Interviewer: What is the target?

Designer: HPr from Enterocloster, a phosphocarrier protein of the kind bacteria use in sugar uptake. The site is a largely helical surface, with a strand and loops at its edges.

Interviewer: The target sequence is: MLEERFVLKDSMGLHARPAAQLMMALKDIQSAVTISGNGEQVDGKDVIQILSLGCVQGDQITFTAEGPDEEKAMEAVRRVMKELDC

And the starting design, a 92-residue helical minibinder, is: SDEEEVEAEFTAFLSILKKGSKTNPAVRKIYRKLSKAMTEFVEEEEELLREADDEDEEEAEAKFDAKIRKAMRKHAKSGAKELEEELKKLKQ

Modelled complex:
Amino acid sequence: MLEERFVLKDSMGLHARPAAQLMMALKDIQSAVTISGNGEQVDGKDVIQILSLGCVQGDQITFTAEGPDEEKAMEAVRRVMKELDC
Amino acid sequence: SDEEEVEAEFTAFLSILKKGSKTNPAVRKIYRKLSKAMTEFVEEEEELLREADDEDEEEAEAKFDAKIRKAMRKHAKSGAKELEEELKKLKQ
Repeated sequence: MLEERFVLKDSMGLHARPAAQLMMALKDIQSAVTISGNGEQVDGKDVIQILSLGCVQGDQITFTAEGPDEEKAMEAVRRVMKELDC
Repeated sequence: SDEEEVEAEFTAFLSILKKGSKTNPAVRKIYRKLSKAMTEFVEEEEELLREADDEDEEEAEAKFDAKIRKAMRKHAKSGAKELEEELKKLKQ
């Protein structure tokens, strides 16, 4: 099980485009990926659940990856989160 | 802007559906139908965006965002009508 925390930057929230990028990056991952934020936990492979978190700039979110390819999952998460920072 | 309000309204509606879906099978069906429709639409549009010409990247992203917000509005409207119908069945 891998766990990593991110702080959403001023220009960044989990709205339509960021949620789509996360879902697309994780759709072929076998490991379970959970996103925790605002006291809720959602499936990181479901764009609708990601949007339902209601996370905004300045919020802390936590990704948890558990499974046979959990390192690949977390690498994909890091890549997407870094691109959103741009 | 009105476009940012659409996303906020859609997100709030999704939160209500997600909570209701835990205990109400009819709400769960509405949530799953909306989730599947939006996921398929977003996946298709993201693939198209990745294949777009880099020279018009900013315009392509704006069009992507507009398409997604239009789909959010459409599915929220139809989902709200379905939810309203289910609530009428529970009242009297």

What do we know about how they meet?

Designer: Every structure and binding outcome here comes from computation, and none from measurement. Initially, the binder's first and second helices gather around target Ile48, while its second and third cover target Ala16, Arg17, Ala20, Met23 and Met24.

Interviewer: The first round is S35L/V42N/F64Y. Should I worry about binding?

Designer: Yes, it is predicted to worsen. Binder Ser35 originally hydrogen-bonds to target Asp46, which leucine cannot do, and asparagine puts a polar group where Val42 meets target Ala20 and Met23. Tyrosine adds a hydroxyl near target Arg17. Any could matter, and no reliable pose emerges, so the starting design stays.

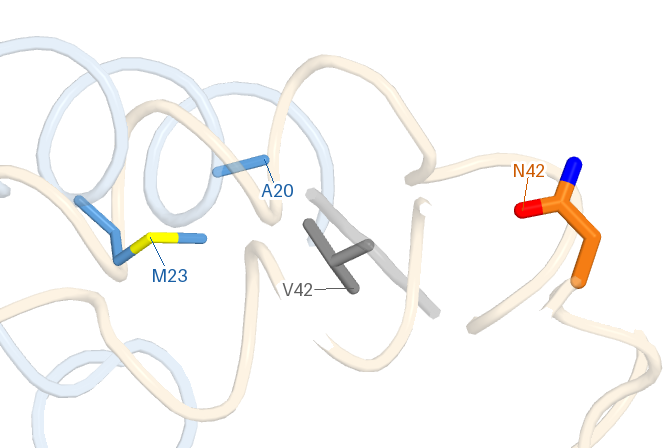
V42N overlaid on the earlier pose near target Ala20 and Met23, with the old side chain gray, the new orange and target residues blue. These views use one predicted model apiece and draw its polar contacts as dashes; the discussion ignores those that don't recur across predictions.

Interviewer: Could E7A/E47D give a tighter hold?

Designer: No, the predicted hold stays similar. Binder Glu7 only grazes target His15 and Ala16, and Glu47 rests on target Met24. Both get shorter, but the variant's placement is uncertain, and neither swap is kept.

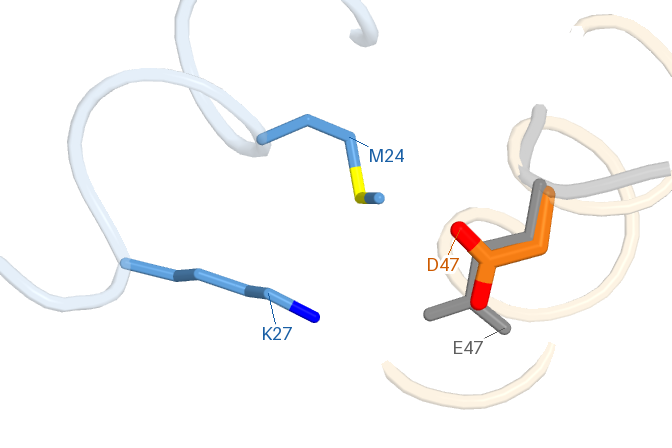
E47D beside target Met24 and Lys27.

Interviewer: Does S15V improve the fit?

Designer: Yes, predicted binding improves. Ser15, in the binder's first helix, has no stable contact, whereas valine brushes target Ser52, Leu53 and Gly54. Binder Glu4 also reaches target Met12, Glu7 bonds to the Ala16 backbone, and Leu14 meets Ser52, although the Lys18 salt bridge and Ser35 hydrogen bond go. The helix seems to settle differently. This becomes the running best.

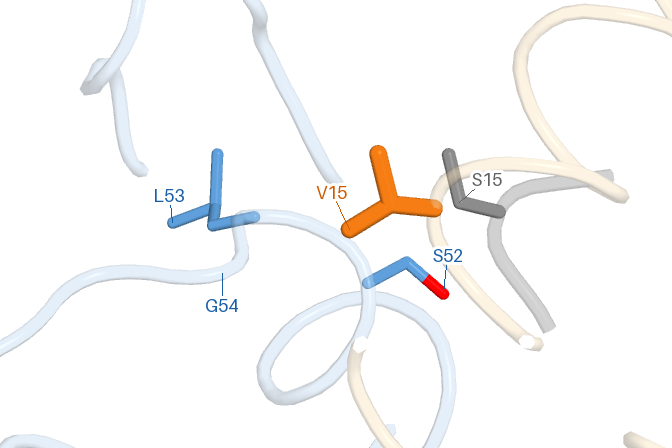
S15V beside target Ser52, Leu53 and Gly54.

Interviewer: Might E4Q/L14D/F64M wreck binding?

Designer: Yes, the prediction is far worse, without a dependable pose. Binder Glu4 and Phe64 touch target Met12 and Arg17 respectively, but I suspect Leu14 most. It nestles against target Ile48, Leu51 and Ser52, where burying an aspartate's charge would be costly.

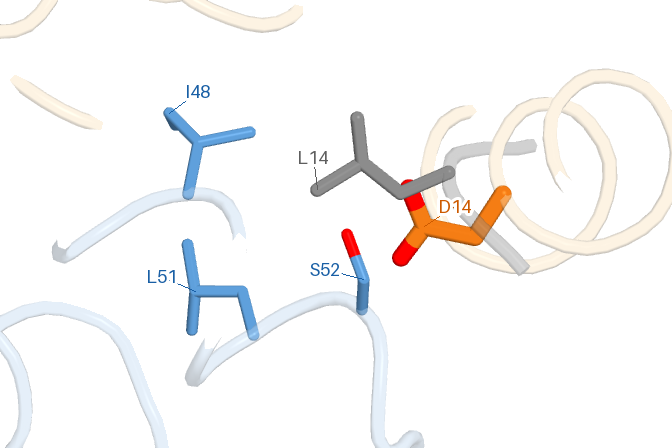
L14D overlaid on the earlier pose near target Ile48, Leu51 and Ser52.

Interviewer: Could T11W/L14Q/E43Q tighten the grip?

Designer: No, a far looser grip is predicted. Binder Leu14 again turns polar, Glu43 loses the charge that pairs with target Lys27, and a bulky tryptophan replaces Thr11, which skims target Leu51 and Gly54. With no trustworthy pose, I can't divide the blame.

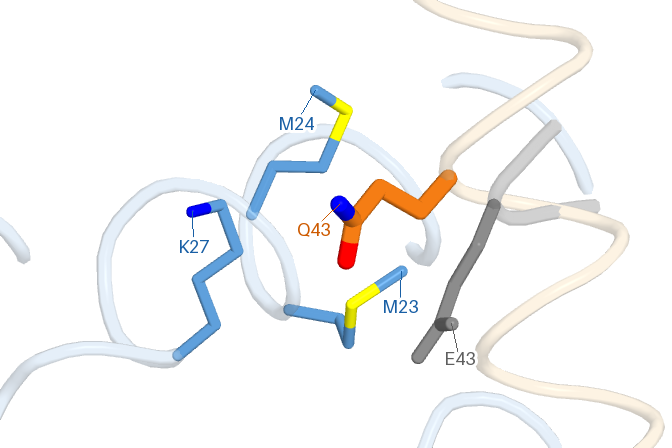
E43Q near target Met23, Met24 and Lys27.

Interviewer: Does E7L/E43F make the surfaces more complementary?

Designer: No, modelled binding is far worse, and the pose is unresolved. Binder Glu7 hydrogen-bonds to the target's Ala16 backbone, and Glu43 forms a salt bridge with its Lys27. Hydrophobic side chains can do neither, which may explain it.

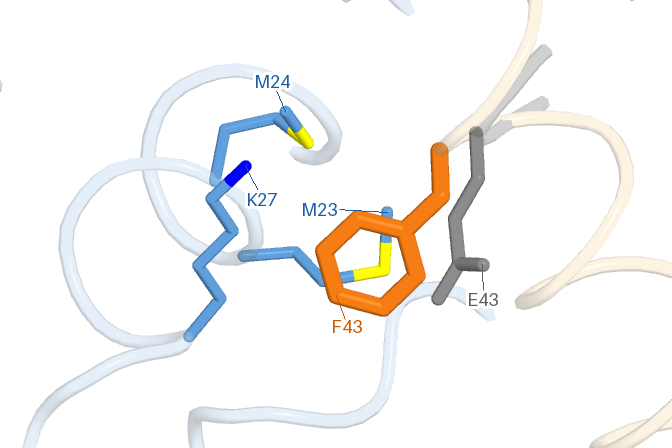
E43F near target Met23, Met24 and Lys27.

Interviewer: Should Y31R worry me?

Designer: Yes, predicted binding falls sharply. Tyr31, in the binder's second helix, hydrogen-bonds to target Ser52. Arginine can donate hydrogen bonds too, so the trouble may be replacing an aromatic ring with a flexible, charged chain near target Ile48. There is no reliable pose to confirm that.

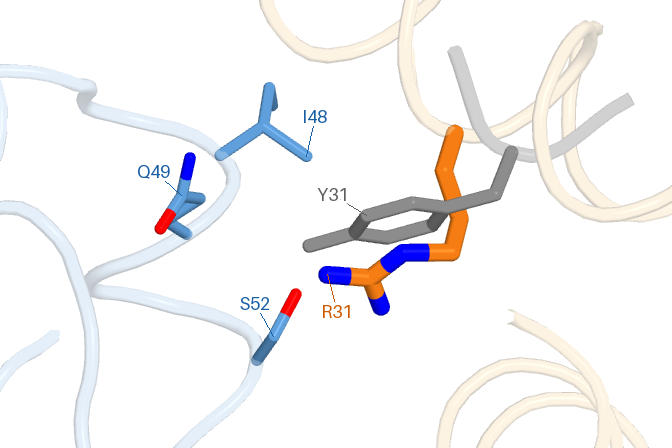
Y31R overlaid on the earlier pose near target Ile48, Gln49 and Ser52.

Interviewer: Could F64L strengthen the hold?

Designer: No, the computed hold is about the same. Phe64, in the binder's third helix, leans on target Arg17, and leucine loses that contact. Second-helix contacts shift as well, so the ring seems dispensable at this stage. The running best stands.

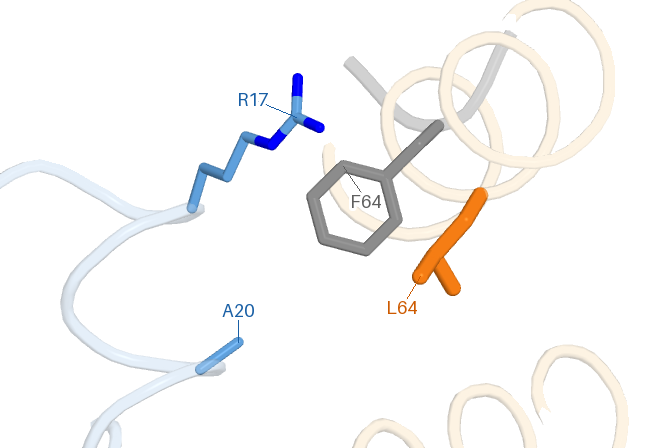
F64L beside target Arg17 and Ala20.

Interviewer: Does E4D/L14N/K19Y improve the match?

Designer: No, binding is predicted to worsen. Binder Asp4 loses target Met12, and Asn14 keeps Ile48 but gives up Leu51 and Ser52. Tyr19 makes no lasting contact, where lysine only grazed target Glu40. Binder Lys22 also loses its salt bridge to Glu40, suggesting a loosened first helix.

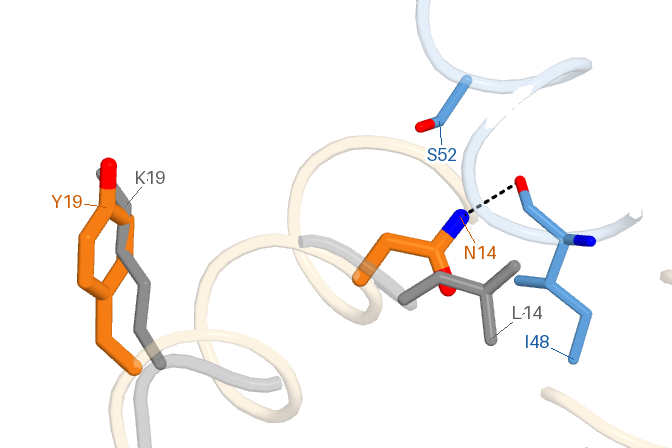
L14N/K19Y near target Ile48 and Ser52, with the old binder overlaid on the new pose.

Interviewer: I'm worried M38V might hurt binding. Should I be?

Designer: Yes, the prediction is worse. Met38, in the binder's second helix, lies against target Ile48, and valine touches both Val47 and Ile48, so the contacts don't explain the decline. Perhaps flexible methionine fills the space better, or a beta-branched residue suits this helix less well.

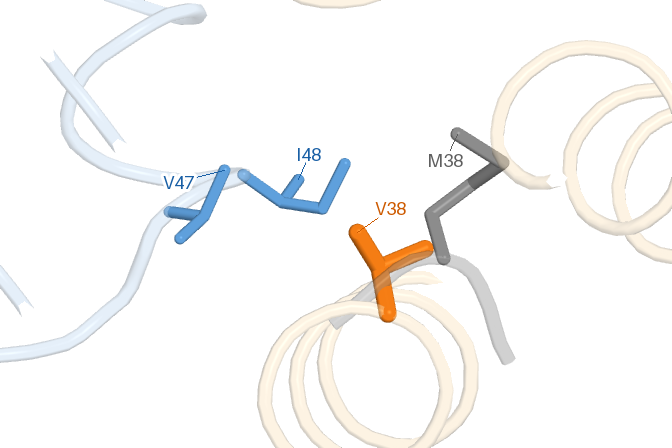
M38V beside target Val47 and Ile48.

Interviewer: Could L49Y make it cling more tightly?

Designer: No, the predicted hold stays similar. Binder Leu49 hardly reaches target Arg17, and tyrosine finds no consistent partner. The position looks peripheral, and the swap isn't kept.

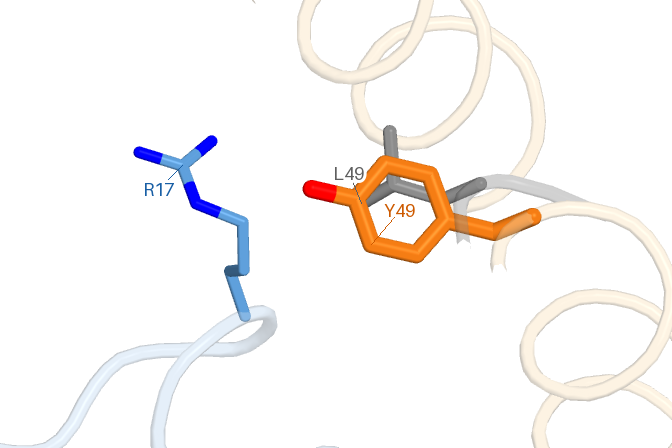
L49Y near target Arg17.

Interviewer: Does T11Y/S35V improve complementarity?

Designer: No, modelled binding worsens. Binder Tyr11 rests more fully on target Leu51, and Val35 adds Asp46 to serine's Ile48 contact. But binder Glu4 loses target Met12, Glu7 loses its backbone hydrogen bond, and Leu14 leaves Leu51. The added bulk may displace the first helix.

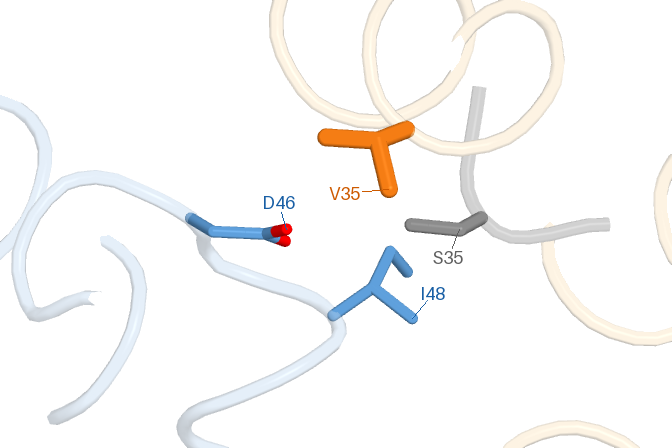
S35V beside target Asp46 and Ile48.

Interviewer: Is K19R/I68R a danger to binding?

Designer: Yes, it is predicted to be far worse, with no credible pose. Binder Lys19 and Ile68 only brush target Glu40 and Ala16, respectively. The first swap conserves charge, while the second brings a positive charge near target Arg17, so repulsion is plausible but unproven.

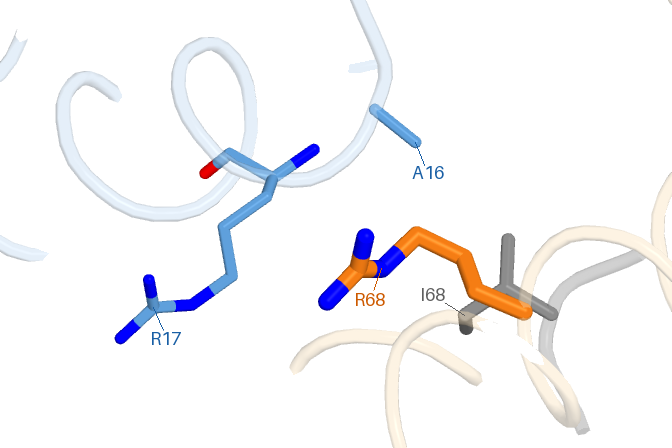
I68R overlaid on the earlier pose near target Ala16 and Arg17.

Interviewer: Could K22R/M38V/T39M give a firmer hold?

Designer: No, a much weaker one is expected, and the placement is uncertain. M38V is already unfavorable alone. The other swaps may compound it by disturbing binder Lys22's salt bridge with target Glu40, or by crowding target Val47, where Thr39 sits.

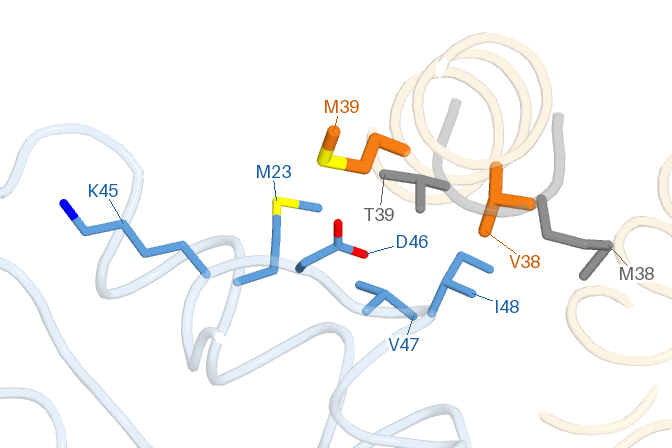
T39M and M38V near target Met23, Val47 and Ile48.

Interviewer: Does L14M/K19Q/S35T fit the target better?

Designer: No, predicted binding is essentially unchanged. Binder Met14 retains only target Ile48, Gln19 has no regular partner, and Thr35 skims Asp46 and Ile48. Asn14 also kept only Ile48 in a variant that fared worse, which hints that hydrophobic character matters here. The running best still carries S15V alone.

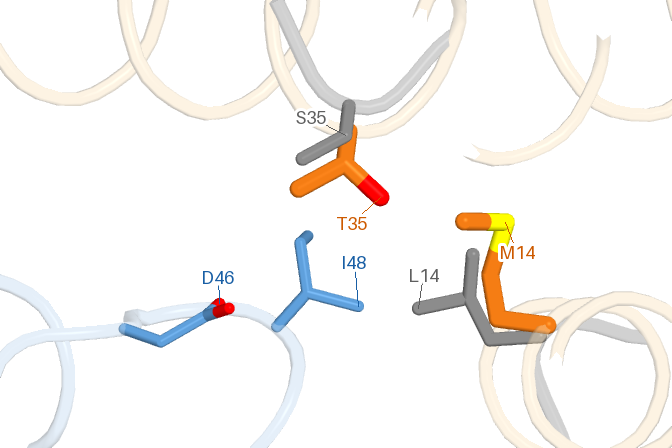
L14M and S35T near target Asp46 and Ile48, with the old binder overlaid on the new pose.

Interviewer: Should I fear for binding with K18R/F41I?

Designer: No, it is predicted to improve. Binder Lys18 lies against target Val42 and Ser52. Arginine's broad guanidinium group forms a salt bridge with Glu40 and hydrogen-bonds to Ser52 and the Gln41 backbone, while binder Tyr31 loses its bond to Ser52. Binder position 41 stays off the target, so Arg18 is the likelier cause, though it isn't isolated. Both swaps join the running best.

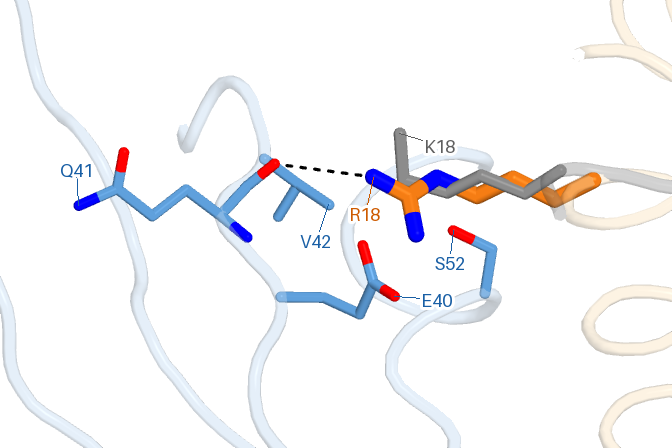
K18R beside target Glu40, Gln41, Val42 and Ser52.

Interviewer: Could A37I/V42I/E46A tighten the hold?

Designer: Yes, the predicted hold is far tighter. Binder position 37 remains off the target, and Ile42 meets target Ala20 and Val47 as valine did, with more hydrophobic bulk. Ala46 keeps Met24 but gives up glutamate's Ala20 contact and Arg17 salt bridge. Binder Asp65 now pairs with that arginine, while Glu61 rests against it and Phe64 gains Ala16. Trimming Glu46 may let Arg17 engage the third helix, but the credit belongs to the set. All three carry forward.

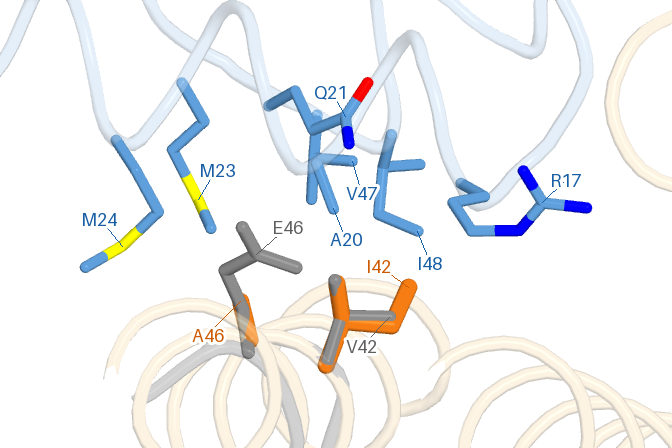
V42I and E46A near target Arg17, Ala20, Met24 and Val47.

Interviewer: Does M38I/E43D/D65Y improve the fit?

Designer: No, predicted binding is far worse. Binder Ile38 still meets target Ile48, but the shorter Asp43 hardly reaches Met23 and Lys27. Tyr65 lies against target Arg17 and bonds to its backbone, at the expense of the salt bridge. Binder Thr39 also loses Val47, and Ile42 loses Ala20. Lost charge pairing and disturbed packing may both contribute.

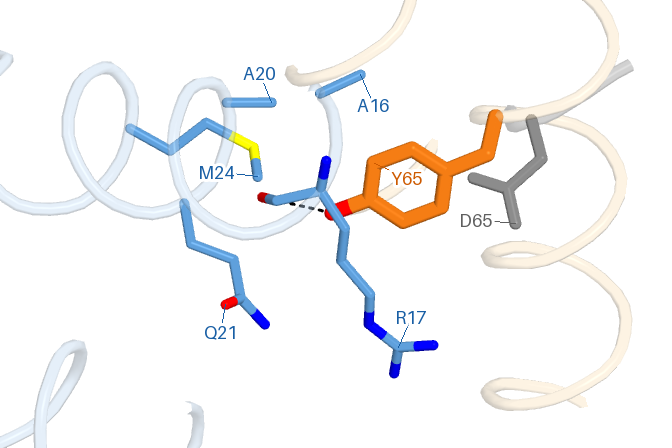
D65Y near target Ala16, Arg17 and Ala20, with the old binder overlaid on the new pose.

Interviewer: Which design is best overall?

Designer: The one carrying S15V/K18R/A37I/F41I/V42I/E46A. It is predicted to bind far better than the start, with a confidently modelled interface.

Its sequence is: SDEEEVEAEFTAFLVILRKGSKTNPAVRKIYRKLSKIMTEIIEEEAELLREADDEDEEEAEAKFDAKIRKAMRKHAKSGAKELEEELKKLKQ

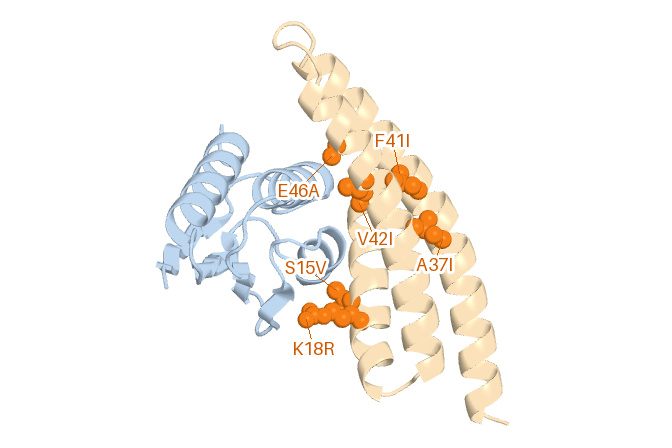
The final complex, with the target pale blue, the binder pale orange and side chains changed from the start as orange spheres.

Interviewer: So what does this target want from a binder?

Designer: The predictions favor a hydrophobic center with charged partners at its edges. Target Ile48 is covered by binder Leu14, Tyr31, Met38 and the small Ser35, with Val15 nearby at target Ser52. Binder Ile42 sits on target Ala20 and Val47, and a small Ala46 on Met24.

At one edge, binder Arg18 and Lys22 pair with target Glu40. At another, acidic Glu61 and Asp65 pair with target Arg17, beside Phe64. Binder Glu7 anchors the first helix to the target's Ala16 backbone.

On the binder, the predictions argue against arginine at 31 and valine at 38, each tested alone. From combined swaps, and so less certainly, they discourage polar residues at 14 or 42, extra bulk at 11 and 35, positive charge at 68, and replacing Glu43 or Asp65. Extra contacts alone don't guarantee better predicted binding.